Student: How does a small helical protein grip a site where greasy and aromatic side chains lie among charges and loop backbone that water solvates well? The target is an Ogr/Delta-type zinc finger domain-containing protein from Sphingobacteriaceae.

Target sequence: MTYNIQPEFDCRACVKCGQRPVVEQVKKLYKIKCLNKDCNNAVGGTILNFLKWNELNKPRENTNRKEDNDAIKRTA

Starting binder, 77 residues: SMAEKILLKFSDIVEKYGASEARDLMYDVLEEMLSEKLYRRVVRRMNRKLRRMSKKALSNSMNIFMAATMAVEKVMN

Co-folded model of the target and the binder:
């Protein structure tokens, strides 16, 4: 089920298209995602993770400057 | 982590209860699992957002869940 994020909540817009994301719930899984399918931009898991969404949707132009802080690239 | 454990309890509460009961139960989880200092910080942030929301928005437990989740994430992460 998909839920709008109230304007009072500080979440970044999708970095690719600039639209505000939505929350999708499927059973016990929560996803924060852009509705624009071309963006293919989502974060999800067993917790609702606004911090990760905001981290991954920082403004462009600084692509690899923070690679030491990118735990996803260092997985396994 | 303690934050993840709290958020999982919030998820269970939201699935089982209406918005009013869910809100009270989330305060109970926070009071049980956090120190007094952290509890006050989380509740203050949570209430700040909730009191600005419309009556219709407050009747949806998912909006309560989002407010509580963001407060926990801000204070504990």
């Amino acid at each position: 089920m998909t839920y709008n994020i109230q304007p009072e909540f500080d979440c970044r817009a999708c970095v690719k298209c600039g639209q505000r994301p939505v929350v999708e719930q499927v059973k016990k899984l929560y996803k924060i995602k852009c509705l624009n399918k071309d963006c293919n931009n989502a974060v999800g898991g067993t917790i609702l993770n606004f911090l990760k969404w905001n981290e991954l949707n920082k403004p462009r132009e600084n692509t690899n400057r923070k690679e030491d802080n990118d735990a996803i690239k260092r997985t396994a | 982590s303690m934050a993840e454990k709290i958020l999982l309890k919030f998820s269970d509460i939201v699935e089982k209860y209406g918005a009013s009961e869910a809100r009270d139960l989330m305060y109970d989880v926070l009071e049980e699992m956090l120190s007094e200092k952290l509890y006050r910080r989380v509740v203050r942030r949570m209430n700040r957002k909730l009191r600005r929301m419309s009556k219709k928005a407050l009747s949806n437990s998912m909006n309560i869940f989002m407010a509580a989740t963001m407060a926990v994430e801000k204070v504990m992460n």

Tutor: It has to cover the nonpolar surface without stranding polar groups. All structures and outcomes here are computed predictions, not measurements.

Student: Binder Met66 lies against target Ile5, Phe9, Val23 and Phe50, and Ala67 against Phe9. Would Met66Gln + Ala67Thr leave binding unaffected?

Tutor: No, predicted binding drops sharply, and the mutant has no reliable placement on the target. Burying polar groups in that greasy patch is probably costly, though either edit could be responsible.

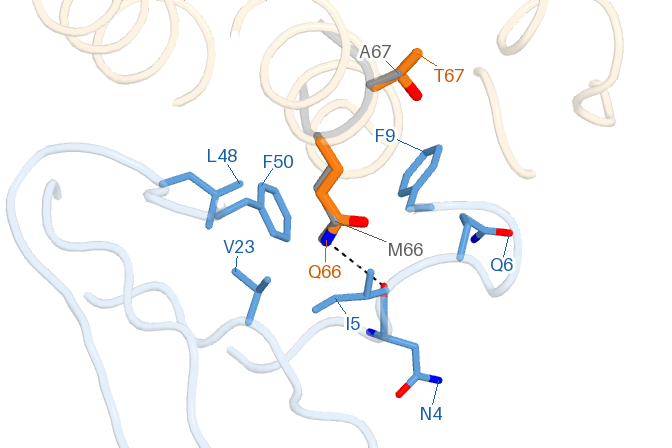
Met66Gln + Ala67Thr near target Ile5, Phe9, Val23 and Phe50, with old side chains gray, new ones orange and target residues blue. The close-ups each come from a single predicted structure, whose polar contacts are dashed; the text counts only contacts that most of the models share.

Student: Leu7 touches target Ile47, and Phe65 meets target Tyr30 and Leu48. What is your verdict on Leu7Val + Phe65Met?

Tutor: Strongly unfavourable in the prediction. Met65 keeps the same neighbours, but Val7 shifts to Tyr30, binder Leu8 loses its contacts and Ser11 its hydrogen bond. Smaller side chains may let the first helix slip.

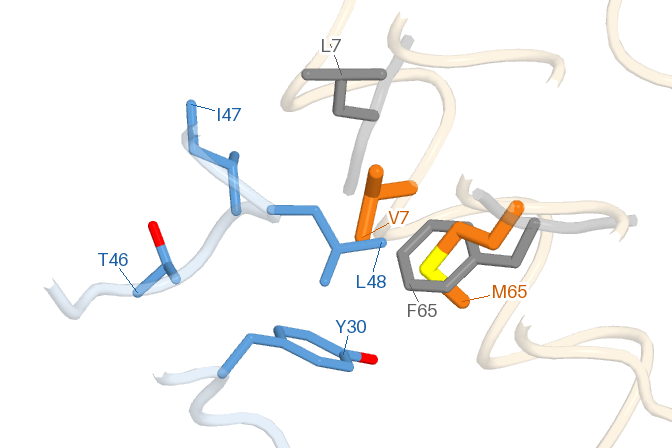
Leu7Val + Phe65Met beside target Tyr30, Ile47 and Leu48.

Student: Ser11 hydrogen-bonds to target Tyr30, while Met62 touches that ring and target Tyr3. Does Ser11Tyr + Met62Tyr give the target a stronger partner?

Tutor: No, a far weaker one is predicted, with no dependable binding arrangement. Two added rings may crowd Tyr30.

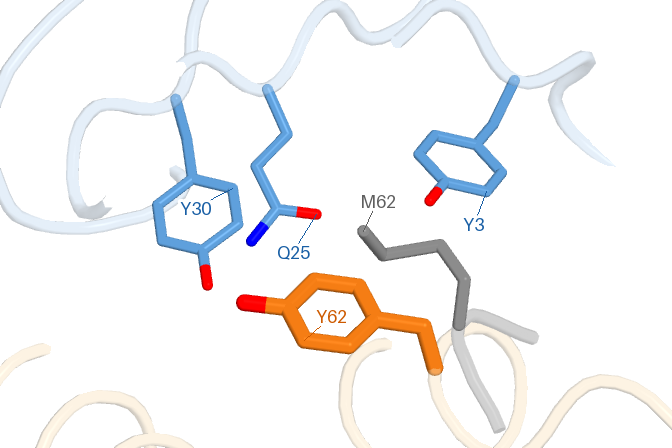
Met62Tyr, laid onto the earlier design's pose, near target Tyr3, Gln25 and Tyr30.

Student: Met70 contacts target Phe9, Asp10 and Phe50. Met70Leu: keep or toss?

Tutor: Keep; predicted binding improves, so this becomes the working design. Leu70 rests against Phe9 and Phe50. Leucine is less flexible and favours helices, so it may fit those rings with less loss of freedom.

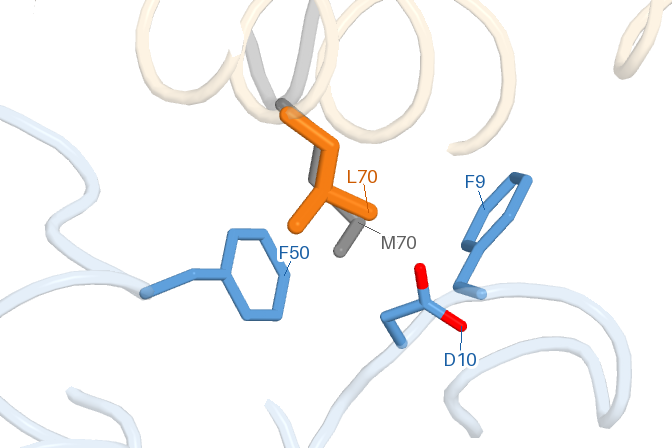
Met70Leu with target Phe9, Asp10 and Phe50.

Student: Leu7 meets target Ile47, and Asp12 now only grazes target Lys28. Does Leu7Ile + Asp12Glu gain or lose affinity?

Tutor: Neither; computed affinity is about unchanged, and the working design stays. Ile7 still reaches Ile47, while Glu12 finds no lasting partner. These conservative swaps seem to offer nothing extra.

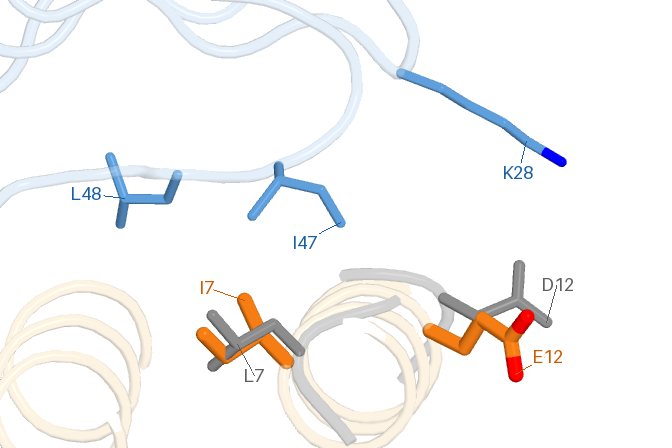
Leu7Ile + Asp12Glu near target Lys28, Ile47 and Leu48.

Student: Leu8 lies against target Thr46 and Ile47, and Met66 in the patch around target Phe9. Is binding preserved, improved or reduced after Leu8Gln + Met66Tyr?

Tutor: Greatly reduced, in the model. Gln8 hydrogen-bonds to Thr46. Tyr66 reaches target Leu48 but loses Ile5, and binder Met62 leaves Tyr30. The rigid ring may fit worse than methionine, but the edits are not separated.

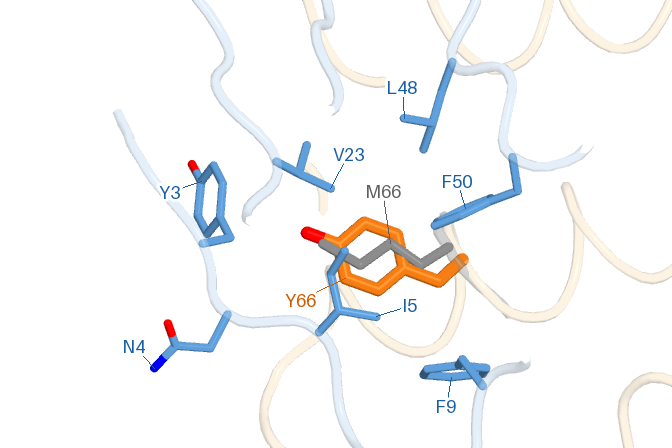
Met66Tyr among target Ile5, Phe9, Val23, Leu48 and Phe50.

Student: Glu4 just brushes target Ile47, as Arg52 does target Glu8. Would Glu4Leu + Arg52Gly leave binding unaffected?

Tutor: Yes, essentially, by prediction, so neither is adopted. Leu4 settles against Ile47, and Gly52 remains marginal. Both positions appear peripheral.

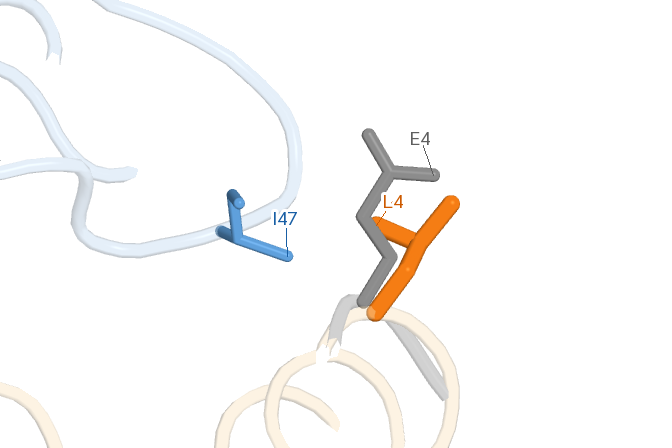
Glu4Leu beside target Ile47.

Student: Leu70 touches target Phe9 and Phe50. Glu73 touches target Phe50 and Leu51 and hydrogen-bonds to their backbone. Your verdict on Leu70Gln + Glu73Leu?

Tutor: Unfavourable; modelled binding falls steeply. Gln70 keeps the rings and bonds to the target's Asp10 backbone, but Leu73 makes only glancing contact. The pair probably puts polarity where grease belongs while removing useful backbone bonds.

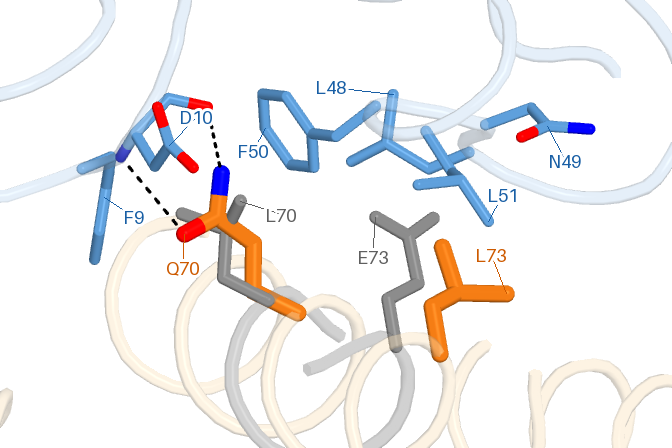
Leu70Gln + Glu73Leu near target Phe9, Asp10, Phe50 and Leu51.

Student: Take that same backbone-bonding Glu73. Does Glu73Gln alone make a stronger partner?

Tutor: No, an equivalent one is predicted, and the working design stands. Gln73 bonds to the backbone of target Leu48 and Phe50. An amide can both donate and accept hydrogen bonds, so the charge seems dispensable.

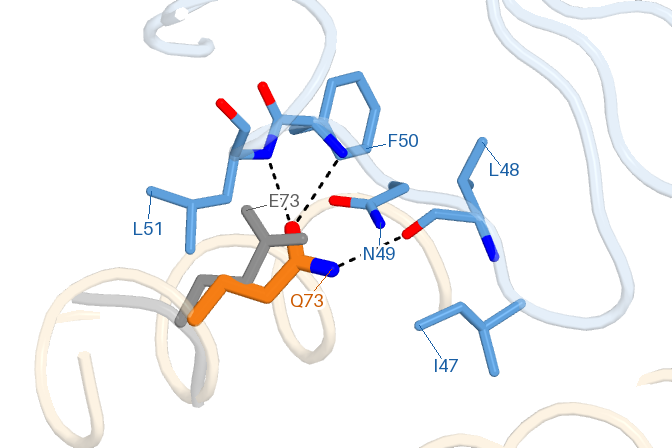
Glu73Gln along target Leu48, Asn49, Phe50 and Leu51.

Student: Leu8 touches target Thr46 and Ile47, and the terminal Asn77 touches target Leu51. Leu8Gln + Asn77Tyr: keep or toss?

Tutor: Either; predicted binding holds level, and they are left out. Gln8 bonds to Thr46 and retains Ile47, while Tyr77 stays by Leu51. Tolerance of Gln8 here points suspicion at Tyr66 in the earlier pair.

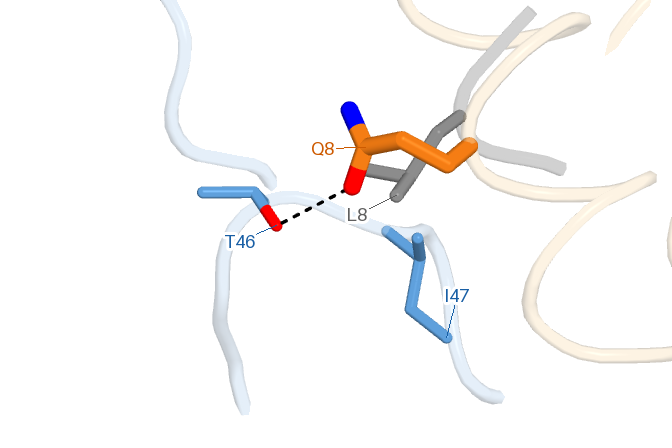
Leu8Gln beside target Thr46 and Ile47.

Student: Again starting from Leu8 against Thr46 and Ile47, does Leu8Glu gain or lose affinity?

Tutor: It loses predicted affinity. Binder Glu8 keeps Ile47 but not Thr46. Glutamine is similar in size, so the cost may lie in taking water away from a charge beside a hydrocarbon side chain.

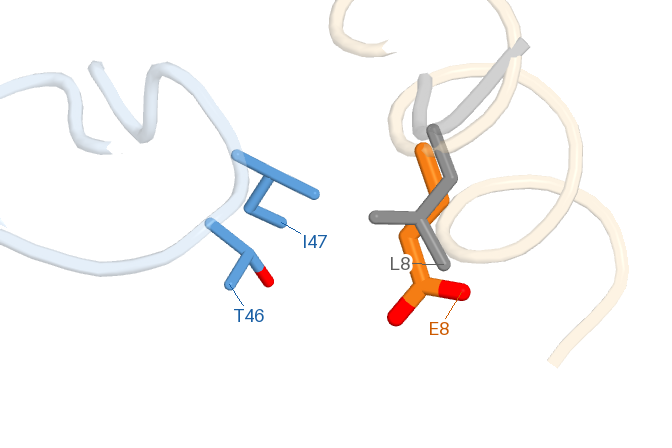
Leu8Glu near target Thr46 and Ile47.

Student: Met62 spans target Tyr3 and Tyr30, and Asn63 meets target Gln6. Is binding preserved, improved or reduced with Met62Leu + Asn63Ala?

Tutor: Much reduced, as computed. Leu62 reaches only Tyr3, and Ala63 contacts target Phe9 instead of Gln6. Shorter reach could matter, but equivalent mutants also lose the contact between position 62 and Tyr30, so that alone is a poor explanation.

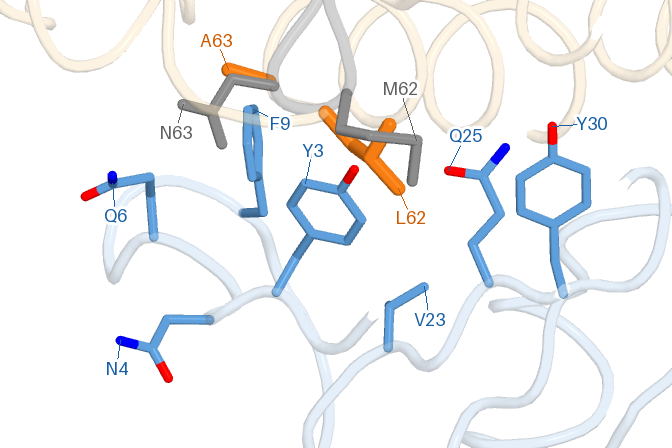
Met62Leu + Asn63Ala near target Tyr3, Gln6, Phe9 and Tyr30.

Student: Leu8 has Thr46 and Ile47 as its target partners, and the loop residue Asn60 skims target Tyr3. Would Leu8Asn + Asn60Trp leave binding unaffected?

Tutor: No, a large drop is predicted. Asn8 makes the same contacts as the tolerated glutamine, and Trp60 has no consistent partner. The contacts don't explain the loss; perhaps asparagine weakens the helix or tryptophan disturbs the loop.

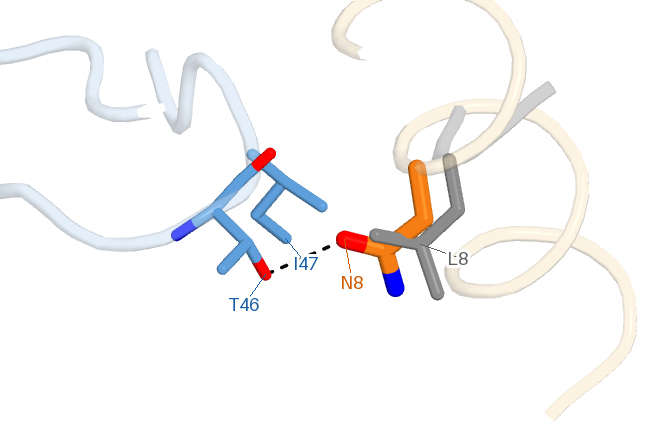
Leu8Asn beside target Thr46 and Ile47.

Student: Ser61, at the start of the last helix, makes no regular target contact. Your verdict on Ser61Pro?

Tutor: Neutral; predicted binding is flat, and the working design is unchanged. Pro61 also stays clear of the target, and a helix's first turn often accommodates proline.

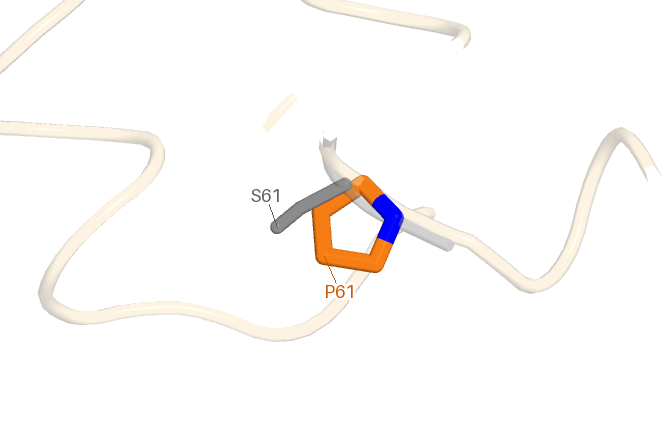
Ser61Pro, with no target residue close enough to be drawn.

Student: Leu8 touches target Thr46 and Ile47, and Glu73 bonds to the backbone of target Phe50 and Leu51. Does Leu8Ile + Glu73Leu make a stronger partner?

Tutor: No, a much weaker one in the model. Ile8 hardly reaches Ile47, and Leu73 touches Phe50 and Leu51 without hydrogen bonding. Both mutants containing Leu73 fare badly, suggesting that this backbone needs a polar partner, although neither isolates the edit.

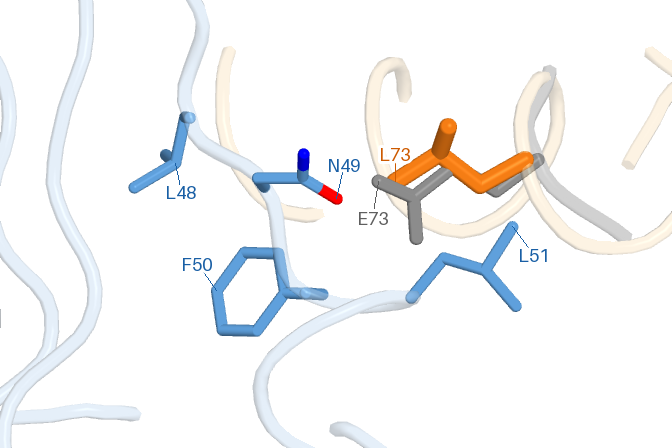
Glu73Leu beside target Leu48, Phe50 and Leu51.

Student: Leu7 meets target Ile47, and Ser11 hydrogen-bonds to target Tyr30. Leu7Phe + Ser11Ala: keep or toss?

Tutor: Either; computed binding is much the same, so they are not carried forward. Phe7 spreads across Tyr30, Ile47 and Leu48, while Ala11 lacks the hydrogen bond and binder Leu8 loses contact. The ring may offset those losses.

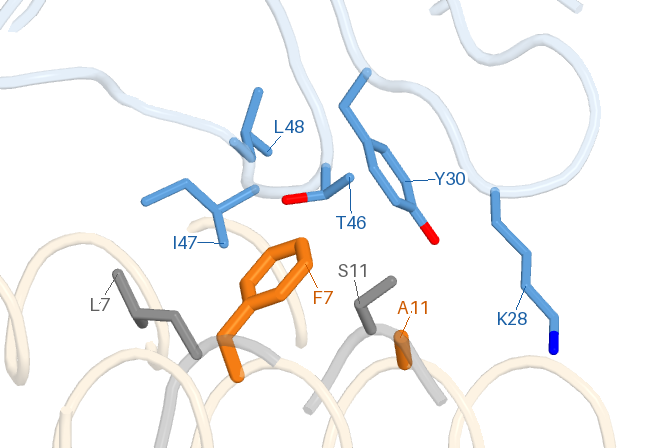
Leu7Phe + Ser11Ala near target Tyr30, Ile47 and Leu48.

Student: Ser20, in the second helix, has no settled target contact, and Glu73 bonds to the backbone of target Phe50 and Leu51. Does Ser20Lys + Glu73Gln gain or lose affinity?

Tutor: It gains predicted affinity and becomes the working design. Gln73 bonds to the backbone of Leu48, Phe50 and Leu51, and binder Asp12 forms a salt bridge with target Lys28. Glu73Gln alone is neutral, so Lys20 may help indirectly, but it has no steady contact to show how.

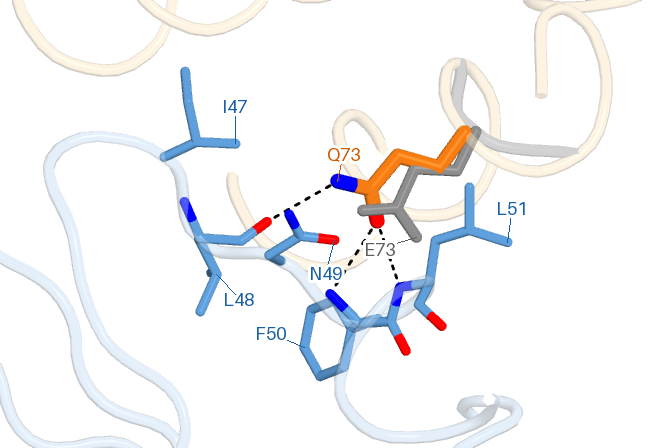
Glu73Gln against target Leu48, Phe50 and Leu51.

Student: Lys49 touches target Glu8 and Phe9 and bonds to the Glu8 backbone, while Ser61 is away from the target. Is binding preserved, improved or reduced after Lys49Leu + Ser61Pro?

Tutor: Improved, by prediction, and both edits are kept. Leu49 gives up the hydrogen bond and lies against Phe9; Pro61 has no stable contact. Since Ser61Pro alone is neutral in the previous working design, leucine is the likelier contributor, perhaps by shielding that ring better.

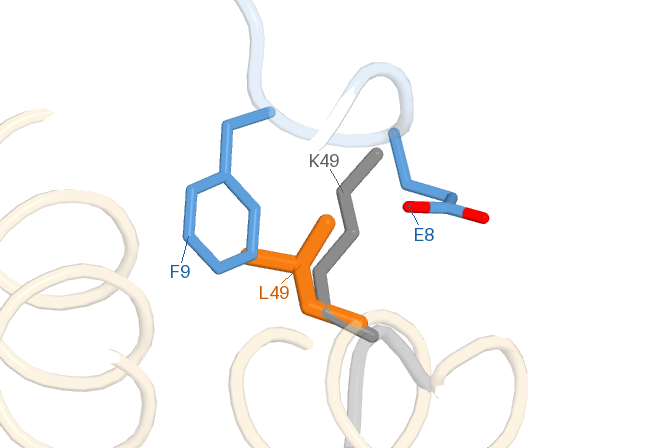
Lys49Leu beside target Glu8 and Phe9.

Student: Which design is best overall?

Tutor: This last one, carrying Ser20Lys + Lys49Leu + Ser61Pro + Met70Leu + Glu73Gln. It is predicted to bind far better than the start, with a confidently modelled interface.

Final binder: SMAEKILLKFSDIVEKYGAKEARDLMYDVLEEMLSEKLYRRVVRRMNRLLRRMSKKALSNPMNIFMAATLAVQKVMN

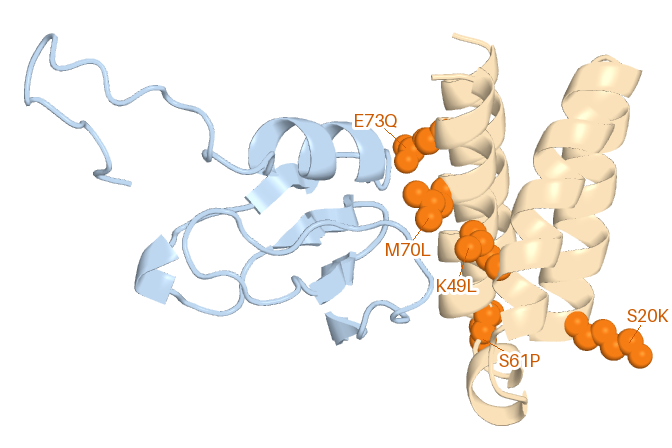
The final complex, with the target pale blue, the binder pale orange and side chains that differ from the start as orange spheres.

Student: So what does this target want from a binder?

Tutor: The predictions favour nonpolar cover for target Phe9 and Phe50, led by binder Met66 and Leu70, with Leu49, Met53 and Ala67 also around Phe9. They favour keeping Met62 and Phe65 against target Tyr30, a small residue at binder position 11, and a sizeable hydrophobe at 7 for target Ile47. Position 73 seems to need a hydrogen-bonding side chain, glutamine or glutamate, for the target backbone around Phe50. In the final model, salt bridges join binder Asp12 to target Lys28 and binder Lys74 to target Asp10.

The predictions argue against glutamate at binder position 8. Less certainly, because the edits come in pairs, they disfavour glutamine or tyrosine at 66, glutamine at 70, leucine at 73, and added rings crowding target Tyr30.